# Side-chain swaps in a minibinder against a PAS domain-containing protein

The target was a PAS domain-containing protein from Alphaproteobacteria.

Target sequence: MMAAVAKPFELFEATIAHRAFLDLDPDAPDFGFFRPLLQYWTDRRGVRVAPARADLDPLELPPALLPHVLLIDVEHDPVDFRYRLAGTAADTIHGQSLKGVRILDLRPEPFARTLHVDLVRMTADLAVQFTELSFTNREDKTRRYRVLRLPLCDETGRLTMILVLADHGAITR

Starting minibinder, 70 residues: MKHKTDEEFIAMAKELYELRVKSDGESKTDPEEFAQSLLKRNKNLFLEDGKLYIVDEDGKEEYLLDFSDN

The predicted pose of the binder on its target:
């Protein structure tokens, strides 16, 4: 549902208290937002560790999810990450058009570094990530920002892209 | 309502297909097949200047994705 974002930089103005990797429990009530993407990705990968980019089309997802979808290019030698596609909710939260932006160039810098570390981890283990960033905003309210990150690999099994769905509504509600 | 006919929607969907392929990679799906599938699922979508929108039940537009070159 479209809601006006009163403070598009609330995440970036808060004290970031904690980042956790969460158990992937598809039946949990809190996972409902993420379930369509995880199911779609799982169906497309079949028996492989991960599908290829060509096996997926994000436009097959329910349109309500699209503002919250991102696609990250993975560069190698040296390792680096850059947004290829970003939904409009993601752009709003970050206060900029993310397309083409390096992960390490995101603001605030601690957020960028934490995200970069998580993405580097995926280059090694190719594991699905379900993460939570907890922060306290200026009104002393605790917010929990959850993100599902899914690997996409080439035919040799090397990570080439990362498909992301982020619950930006948790930040703006 | 942005598209008065299915033919107008199909033309938009084929433009979207081309923009998506240019932006983020090749597709194994035929453009006509993609467009027909999209028509069945999401007739309320529309494209304006490389930007993808949807119209909700109240006629309010929601901006979803930017496939433009910039």
């Amino acid at each position: 549902m479209m809601a006006a974002v009163a403070k598009p930089f609330e995440l970036f103005e808060a004290t970031i208290a904690h980042r956790a990797f969460l158990d992937l429990d598809p039946d949990a009530p809190d996972f409902g937002f993420f379930r369509p993407l995880l199911q779609y990705w799982t169906d497309r990968r079949g028996v492989r560790v991960a599908p290829a980019r060509a096996d997926l089309d994000p436009l097959e997802l329910p349109p309500a999810l699209l503002p919250h979808v991102l696609l990250i290019d993975v560069e190698h030698d040296p390792v680096d990450f850059r947004y290829r596609l970003a939904g409009t909710a993601a752009d709003t939260i970050h206060g900029q058009s993310l397309k083409g932006v390096r992960i390490l160039d995101l603001r605030p810098e601690p957020f960028a570094r934490t995200l970069h570390v998580d993405l580097v981890r995926m280059t090694a283990d190719l594991a699905v990530q379900f993460t939570e960033l907890s922060f306290t905003n200026r009104e002393d309210k605790t917010r929990r920002y959850r993100v599902l990150r899914l690997p996409l690999c080439d035919e040799t099994g090397r990570l080439t892209m990362i498909l992301v769905l982020a619950d930006h509504g948790a930040i703006t509600r | 309502m942005k598209h008065k006919t299915d033919e107008e929607f199909i033309a938009m969907a084929k433009e979207l297909y081309e923009l998506r392929v240019k932006s983020d990679g090749e597709s194994k799906t035929d453009p006509e097949e993609f467009a027909q599938s999209l028509l069945k699922r999401n007739k309320n979508l529309f494209l304006e200047d490389g930007k993808l929108y949807i119209v909700d039940e109240d006629g309010k537009e929601e901006y979803l994705l930017d496939f433009s070159d910039n």

None of these binders was made or assayed, so every structure and effect on binding described here is a prediction.

1. The starting design served as the parent sequence, the standard for comparison. The swap D24Q, in the binder's first helix, replaced an aspartate that formed a salt bridge with target R53 and rested against target L71 and R84. The mutant ranked far worse. Glutamine offered only a hydrogen bond to R53, suggesting that it gave up both charge pairing and packing with little in return.

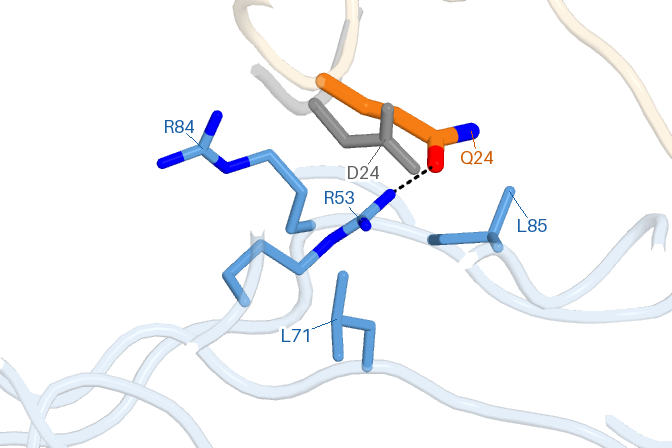
D24Q near target R53, L71 and R84, with the old side chain gray, the new one orange and target residues blue. Dashes in these pictures mark polar contacts in a single prediction; some don't hold up in repeat predictions, and the text doesn't count them.

2. E62H altered a third-strand residue that grazed target P67, while F67W enlarged a loop residue lying against target L59 and L85. The predicted loss was large. The binder could not be placed reliably on the target, leaving no contacts to explain the result or separate the swaps.

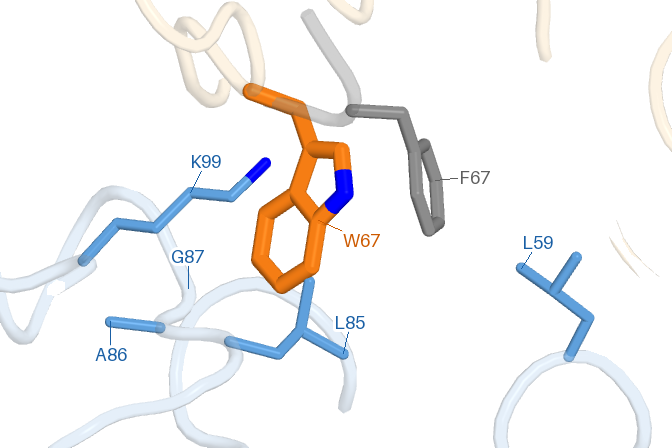
F67W laid onto the parent's pose, near target L59 and L85.

3. Y63S and D66W both changed the third strand. Binder Y63 had packed against target T88 and shared a backbone hydrogen bond with it; binder D66 had only brushed target L85 and K99. This mutant came out behind in the prediction. Serine kept the bond but lost the packing, and tryptophan made only glancing contacts. The missing tyrosine ring may have mattered, though neither swap was tried alone.

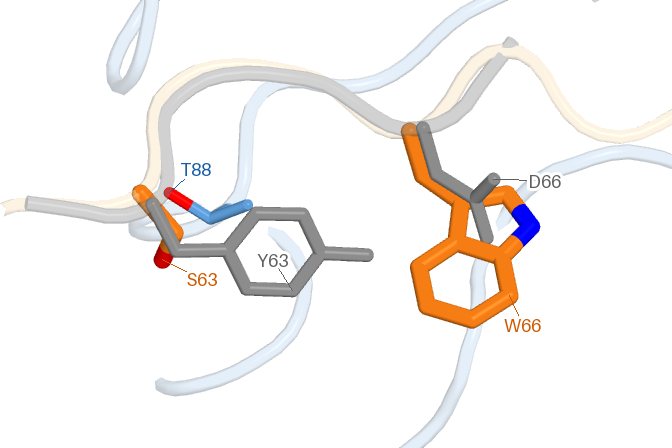
Y63S and D66W with target T88.

4. I54A shortened a second-strand side chain that touched target P63. The ranking was essentially unchanged, and the parent sequence stayed. Alanine made no steady contact, while binder N70 gained one with target K99. The isoleucine appeared dispensable.

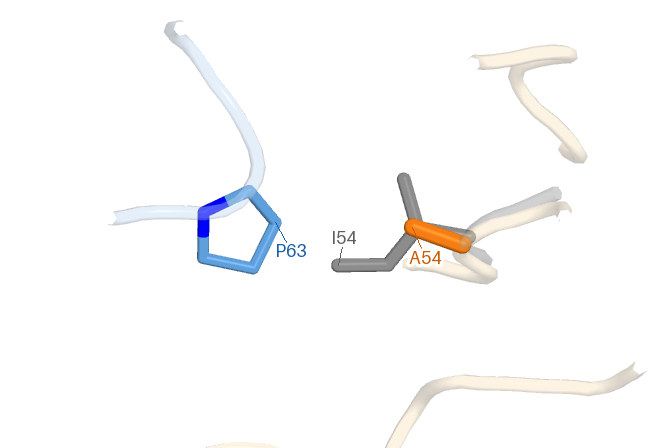
I54A beside target P63.

5. R20Q removed a first-helix arginine that formed a salt bridge with target D57 and lay against target L59. It came with L64I, at a third-strand position touching target L66 and P67 and bonded through the backbone to target T88. The pair ranked worse. Glutamine scarcely reached the target, and isoleucine kept the packing but lost part of the bonding to T88. Either change could have been responsible.

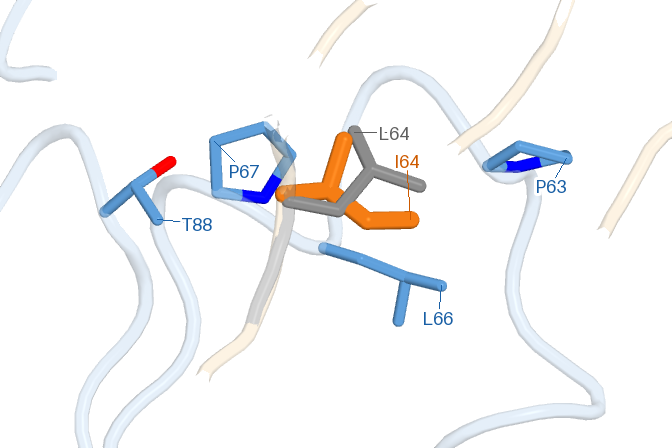
L64I among target P63, L66, P67 and T88.

6. L52I changed a second-strand residue in faint contact with target L59 and L66, and F67L removed the ring resting on target L59 and L85. A predicted loss followed. Isoleucine now packed against L59, but the new leucine hardly touched the target, and binder R20 lost its packing. The added contact apparently did not repay those given up.

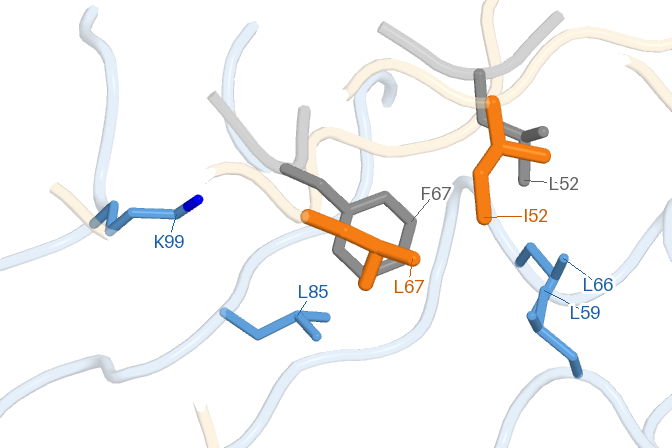
F67L and L52I near target L59, L66, L85 and K99.

7. S23R replaced a first-helix serine that hydrogen-bonded to target K99 and had a backbone bond with target R84. The mutant ranked worse. Arginine kept the backbone bond but brought its positive charge close to K99, while binder D24 and F67 lost some packing. Repulsion, added bulk or both probably contributed.

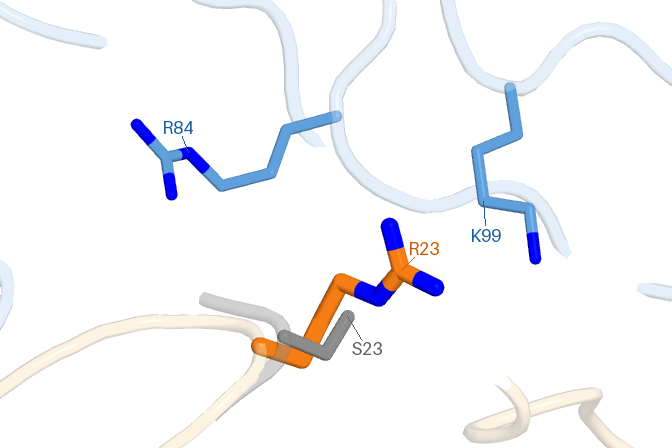
S23R beside target R84 and K99.

8. D24G removed the side chain engaging target R53, L71 and R84, while L38A trimmed a second-helix residue that skimmed target L59. Together they came out far behind in the prediction. No dependable bound arrangement emerged. Glycine has no side chain for packing and tends to destabilize helices, a plausible cause, although L38A may have shared the blame.

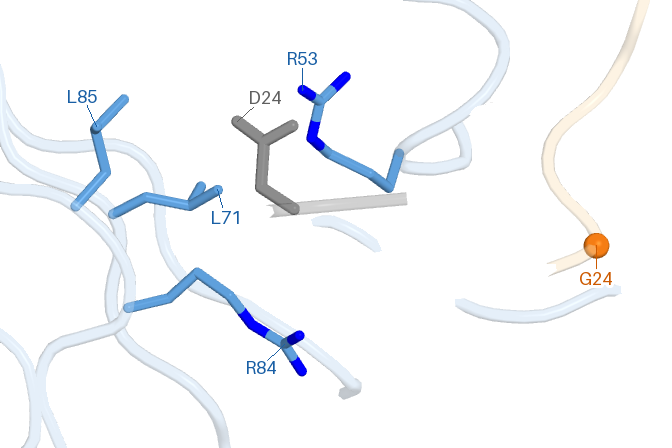
D24G laid onto the parent's pose, near target R53, L71 and R84.

9. R20N shortened the arginine that paired with target D57 and touched target L59, close to the like charge of target R53. The result was a predicted loss. Asparagine hydrogen-bonded to R53 and D57, and binder D24 traded its packing on target L71 and R84 for packing on R53 and a salt bridge with R84. In this parent, the new polar contacts seemed a poor exchange.

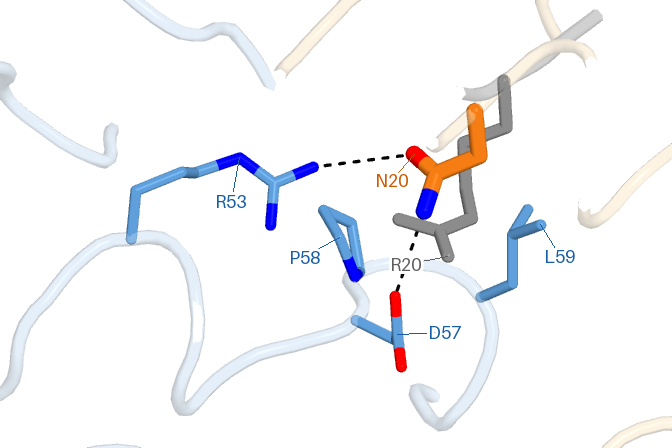
R20N near target R53, D57 and L59.

10. S23K replaced the serine bonded to target R84 and K99, and K28W replaced a loop lysine that touched target A54 and formed a salt bridge with target D55. The mutant ranked worse. Neither new residue held a steady contact, so lost polar interactions at either position could account for the decline.

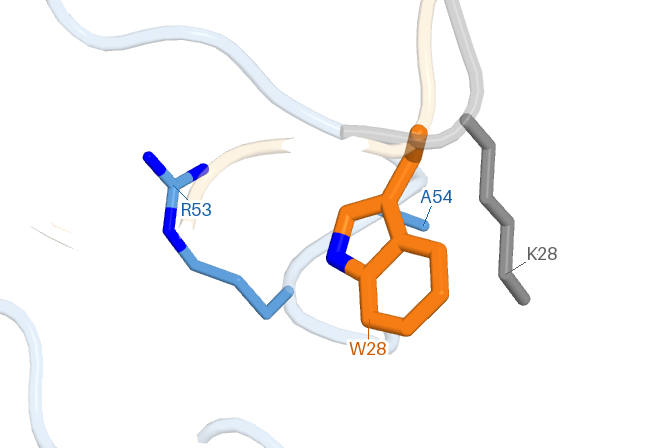
K28W near target R53 and A54, with the old binder laid onto the new pose.

11. L65F put a ring in place of a third-strand leucine nestled against target L66 and L85. It came out behind in the prediction. Phenylalanine additionally reached target L59, A86 and G87, but binder L64 lost a backbone hydrogen bond to target T88, and binder D24 left target L71. The ring may have won its contacts by disturbing the fit elsewhere.

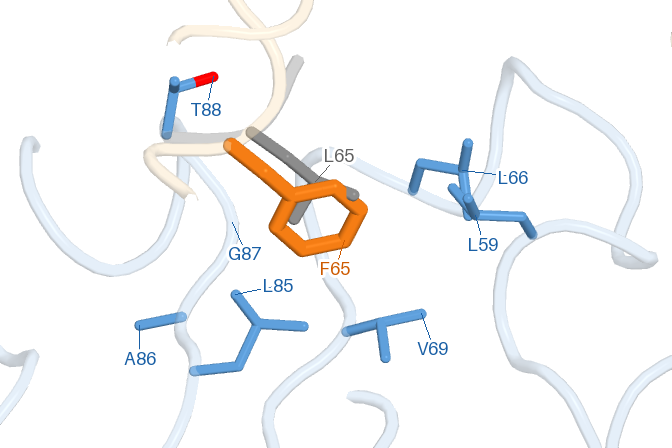
L65F among target L59, L66, L85 and T88.

12. D24M exchanged the aspartate contacting target R53, L71 and R84 for methionine, while F34W enlarged a second-helix residue lying on target L59. This mutant ranked better and became the parent sequence. Methionine packed against target P58 and L71, with a backbone hydrogen bond to R53. Tryptophan kept L59 and added a hydrogen bond to target D57, which phenylalanine's ring cannot make. Nonpolar packing and the new bond together may have outweighed the lost salt bridge, but neither swap was isolated.

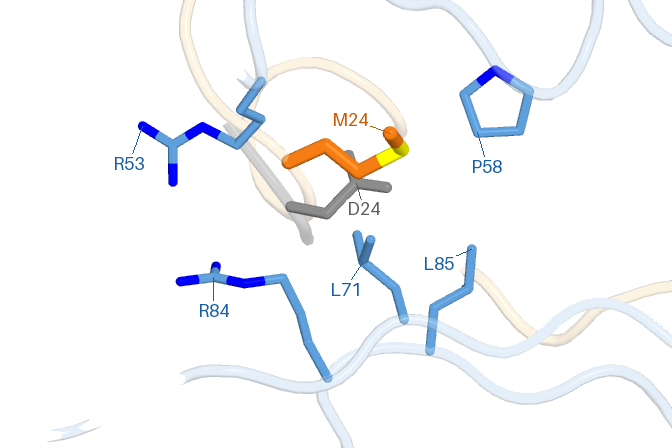
D24M near target R53, P58 and L71.

13. S68N changed a loop serine that had a backbone hydrogen bond with target K99. It brought a predicted gain and was carried forward. Asparagine kept that bond, binder F67 gained a backbone bond to K99 while leaving target L85, and binder R20 regained packing on target L59. The residue's own contacts did not explain the gain, which may have come from a shift in the loop.

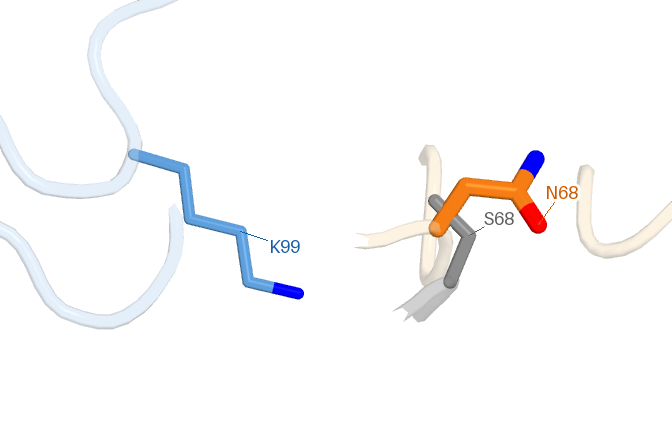
S68N beside target K99.

14. S27Q and N42W altered two loop residues, the first in marginal contact with target R53 and the second set against target P63. The mutant ranked far worse. Glutamine merely grazed target L56, and tryptophan still touched P63, although binder I54 no longer did. These small contact changes did not explain so large a drop.

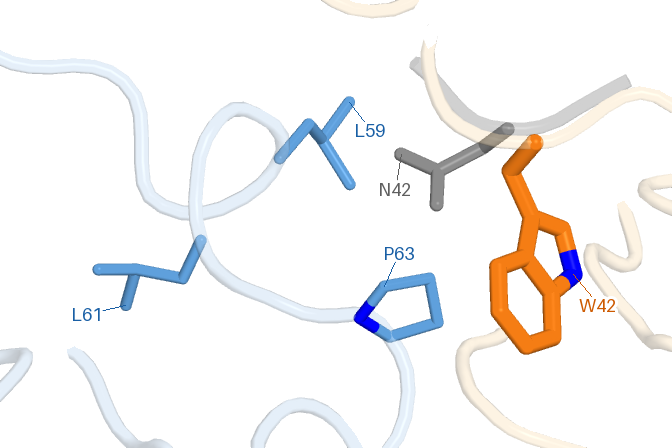
N42W near target L59, L61 and P63.

15. R20E reversed the charge of the arginine contacting target D57 and L59, and L65M replaced the leucine against target L66 and L85. The mutant came out about level in the prediction and was not kept. Glutamate sat near the like charge of D57, whereas methionine preserved the leucine's contacts. New contacts from binder M24, G25 and K28 to target R53 and A54 may have offset the lost salt bridge.

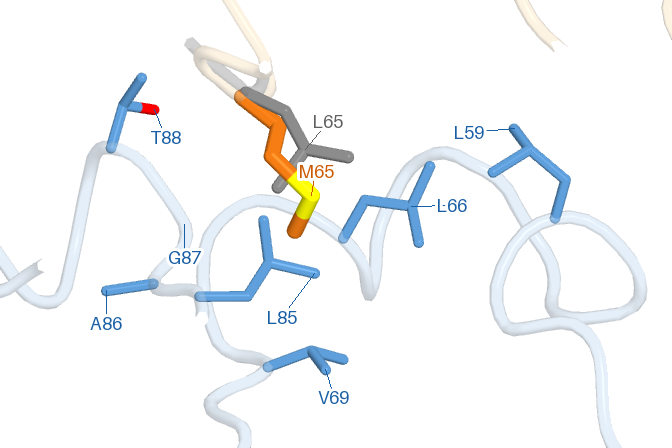
L65M with target L66, L85 and their neighbors.

16. S23W replaced the serine that had a backbone bond with target R84, and L65Y replaced the leucine touching target L66 and L85. The outcome was a predicted loss. Tryptophan added packing on target L85 and K99; tyrosine reached target A86 and G87 and hydrogen-bonded to the L66 backbone. However, binder R20 left target L59, and binder F67 lost its bond to K99. Bulk again seemed to displace existing contacts.

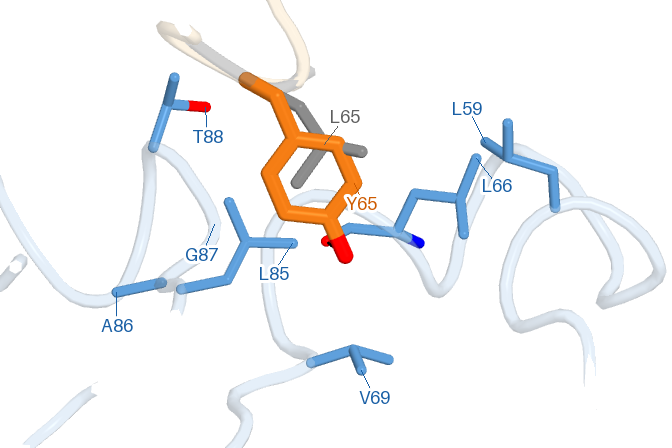
L65Y among target L66, L85, A86 and G87.

17. M24Y replaced the methionine, which in this parent touched target P58 and L85 and had a backbone bond with target R53. Alongside it, I54A trimmed the isoleucine against target P63. The mutant came out ahead in the prediction, and both swaps were kept. Tyrosine retained methionine's contacts, reached target L71 and hydrogen-bonded to target D57, while alanine only brushed P63. Since I54A alone had been neutral in an earlier parent, tyrosine was the likelier source of the gain.

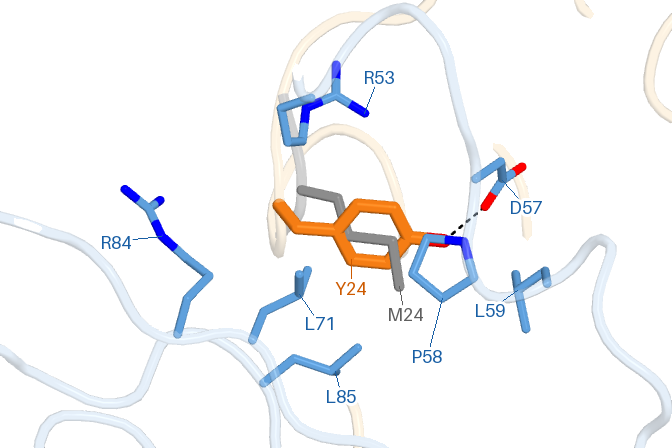
M24Y among target R53, D57, P58, L71 and L85.

This last mutant was the best overall. Carrying D24Y, F34W, I54A and S68N, it ranked far better than the starting design, and its interface was predicted with confidence.

Final sequence: MKHKTDEEFIAMAKELYELRVKSYGESKTDPEEWAQSLLKRNKNLFLEDGKLYAVDEDGKEEYLLDFNDN

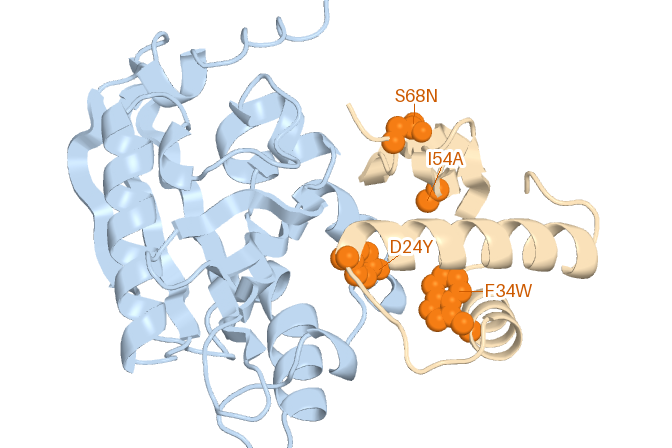
The final complex, with the target pale blue, the binder pale orange and side chains that differ from the start as orange spheres.

The predictions favored a binder that combined nonpolar packing with hydrogen bonds around target D57, P58 and L59. Binder position 24 did best as tyrosine, which also covered target L71 and L85, with tryptophan at position 34 sharing D57. Binder L16, R20 and R41 surrounded target L59. In the binder's third strand, the predictions favored tyrosine at 63 and leucines at 64 and 65, which held target L66, P67, L85 and T88. Asparagine at binder position 68 suited a tail bonded through the backbone to target K99, and position 54 could be small.

The predictions disfavored glutamine at binder position 24, asparagine at 20, large or positive residues at 23, and aromatic rings at 65. Glycine at 24 and tryptophan at 42 or 67 accompanied large predicted losses, though only in paired swaps. Extra contacts at one position often failed to pay when they cost packing or backbone bonds elsewhere.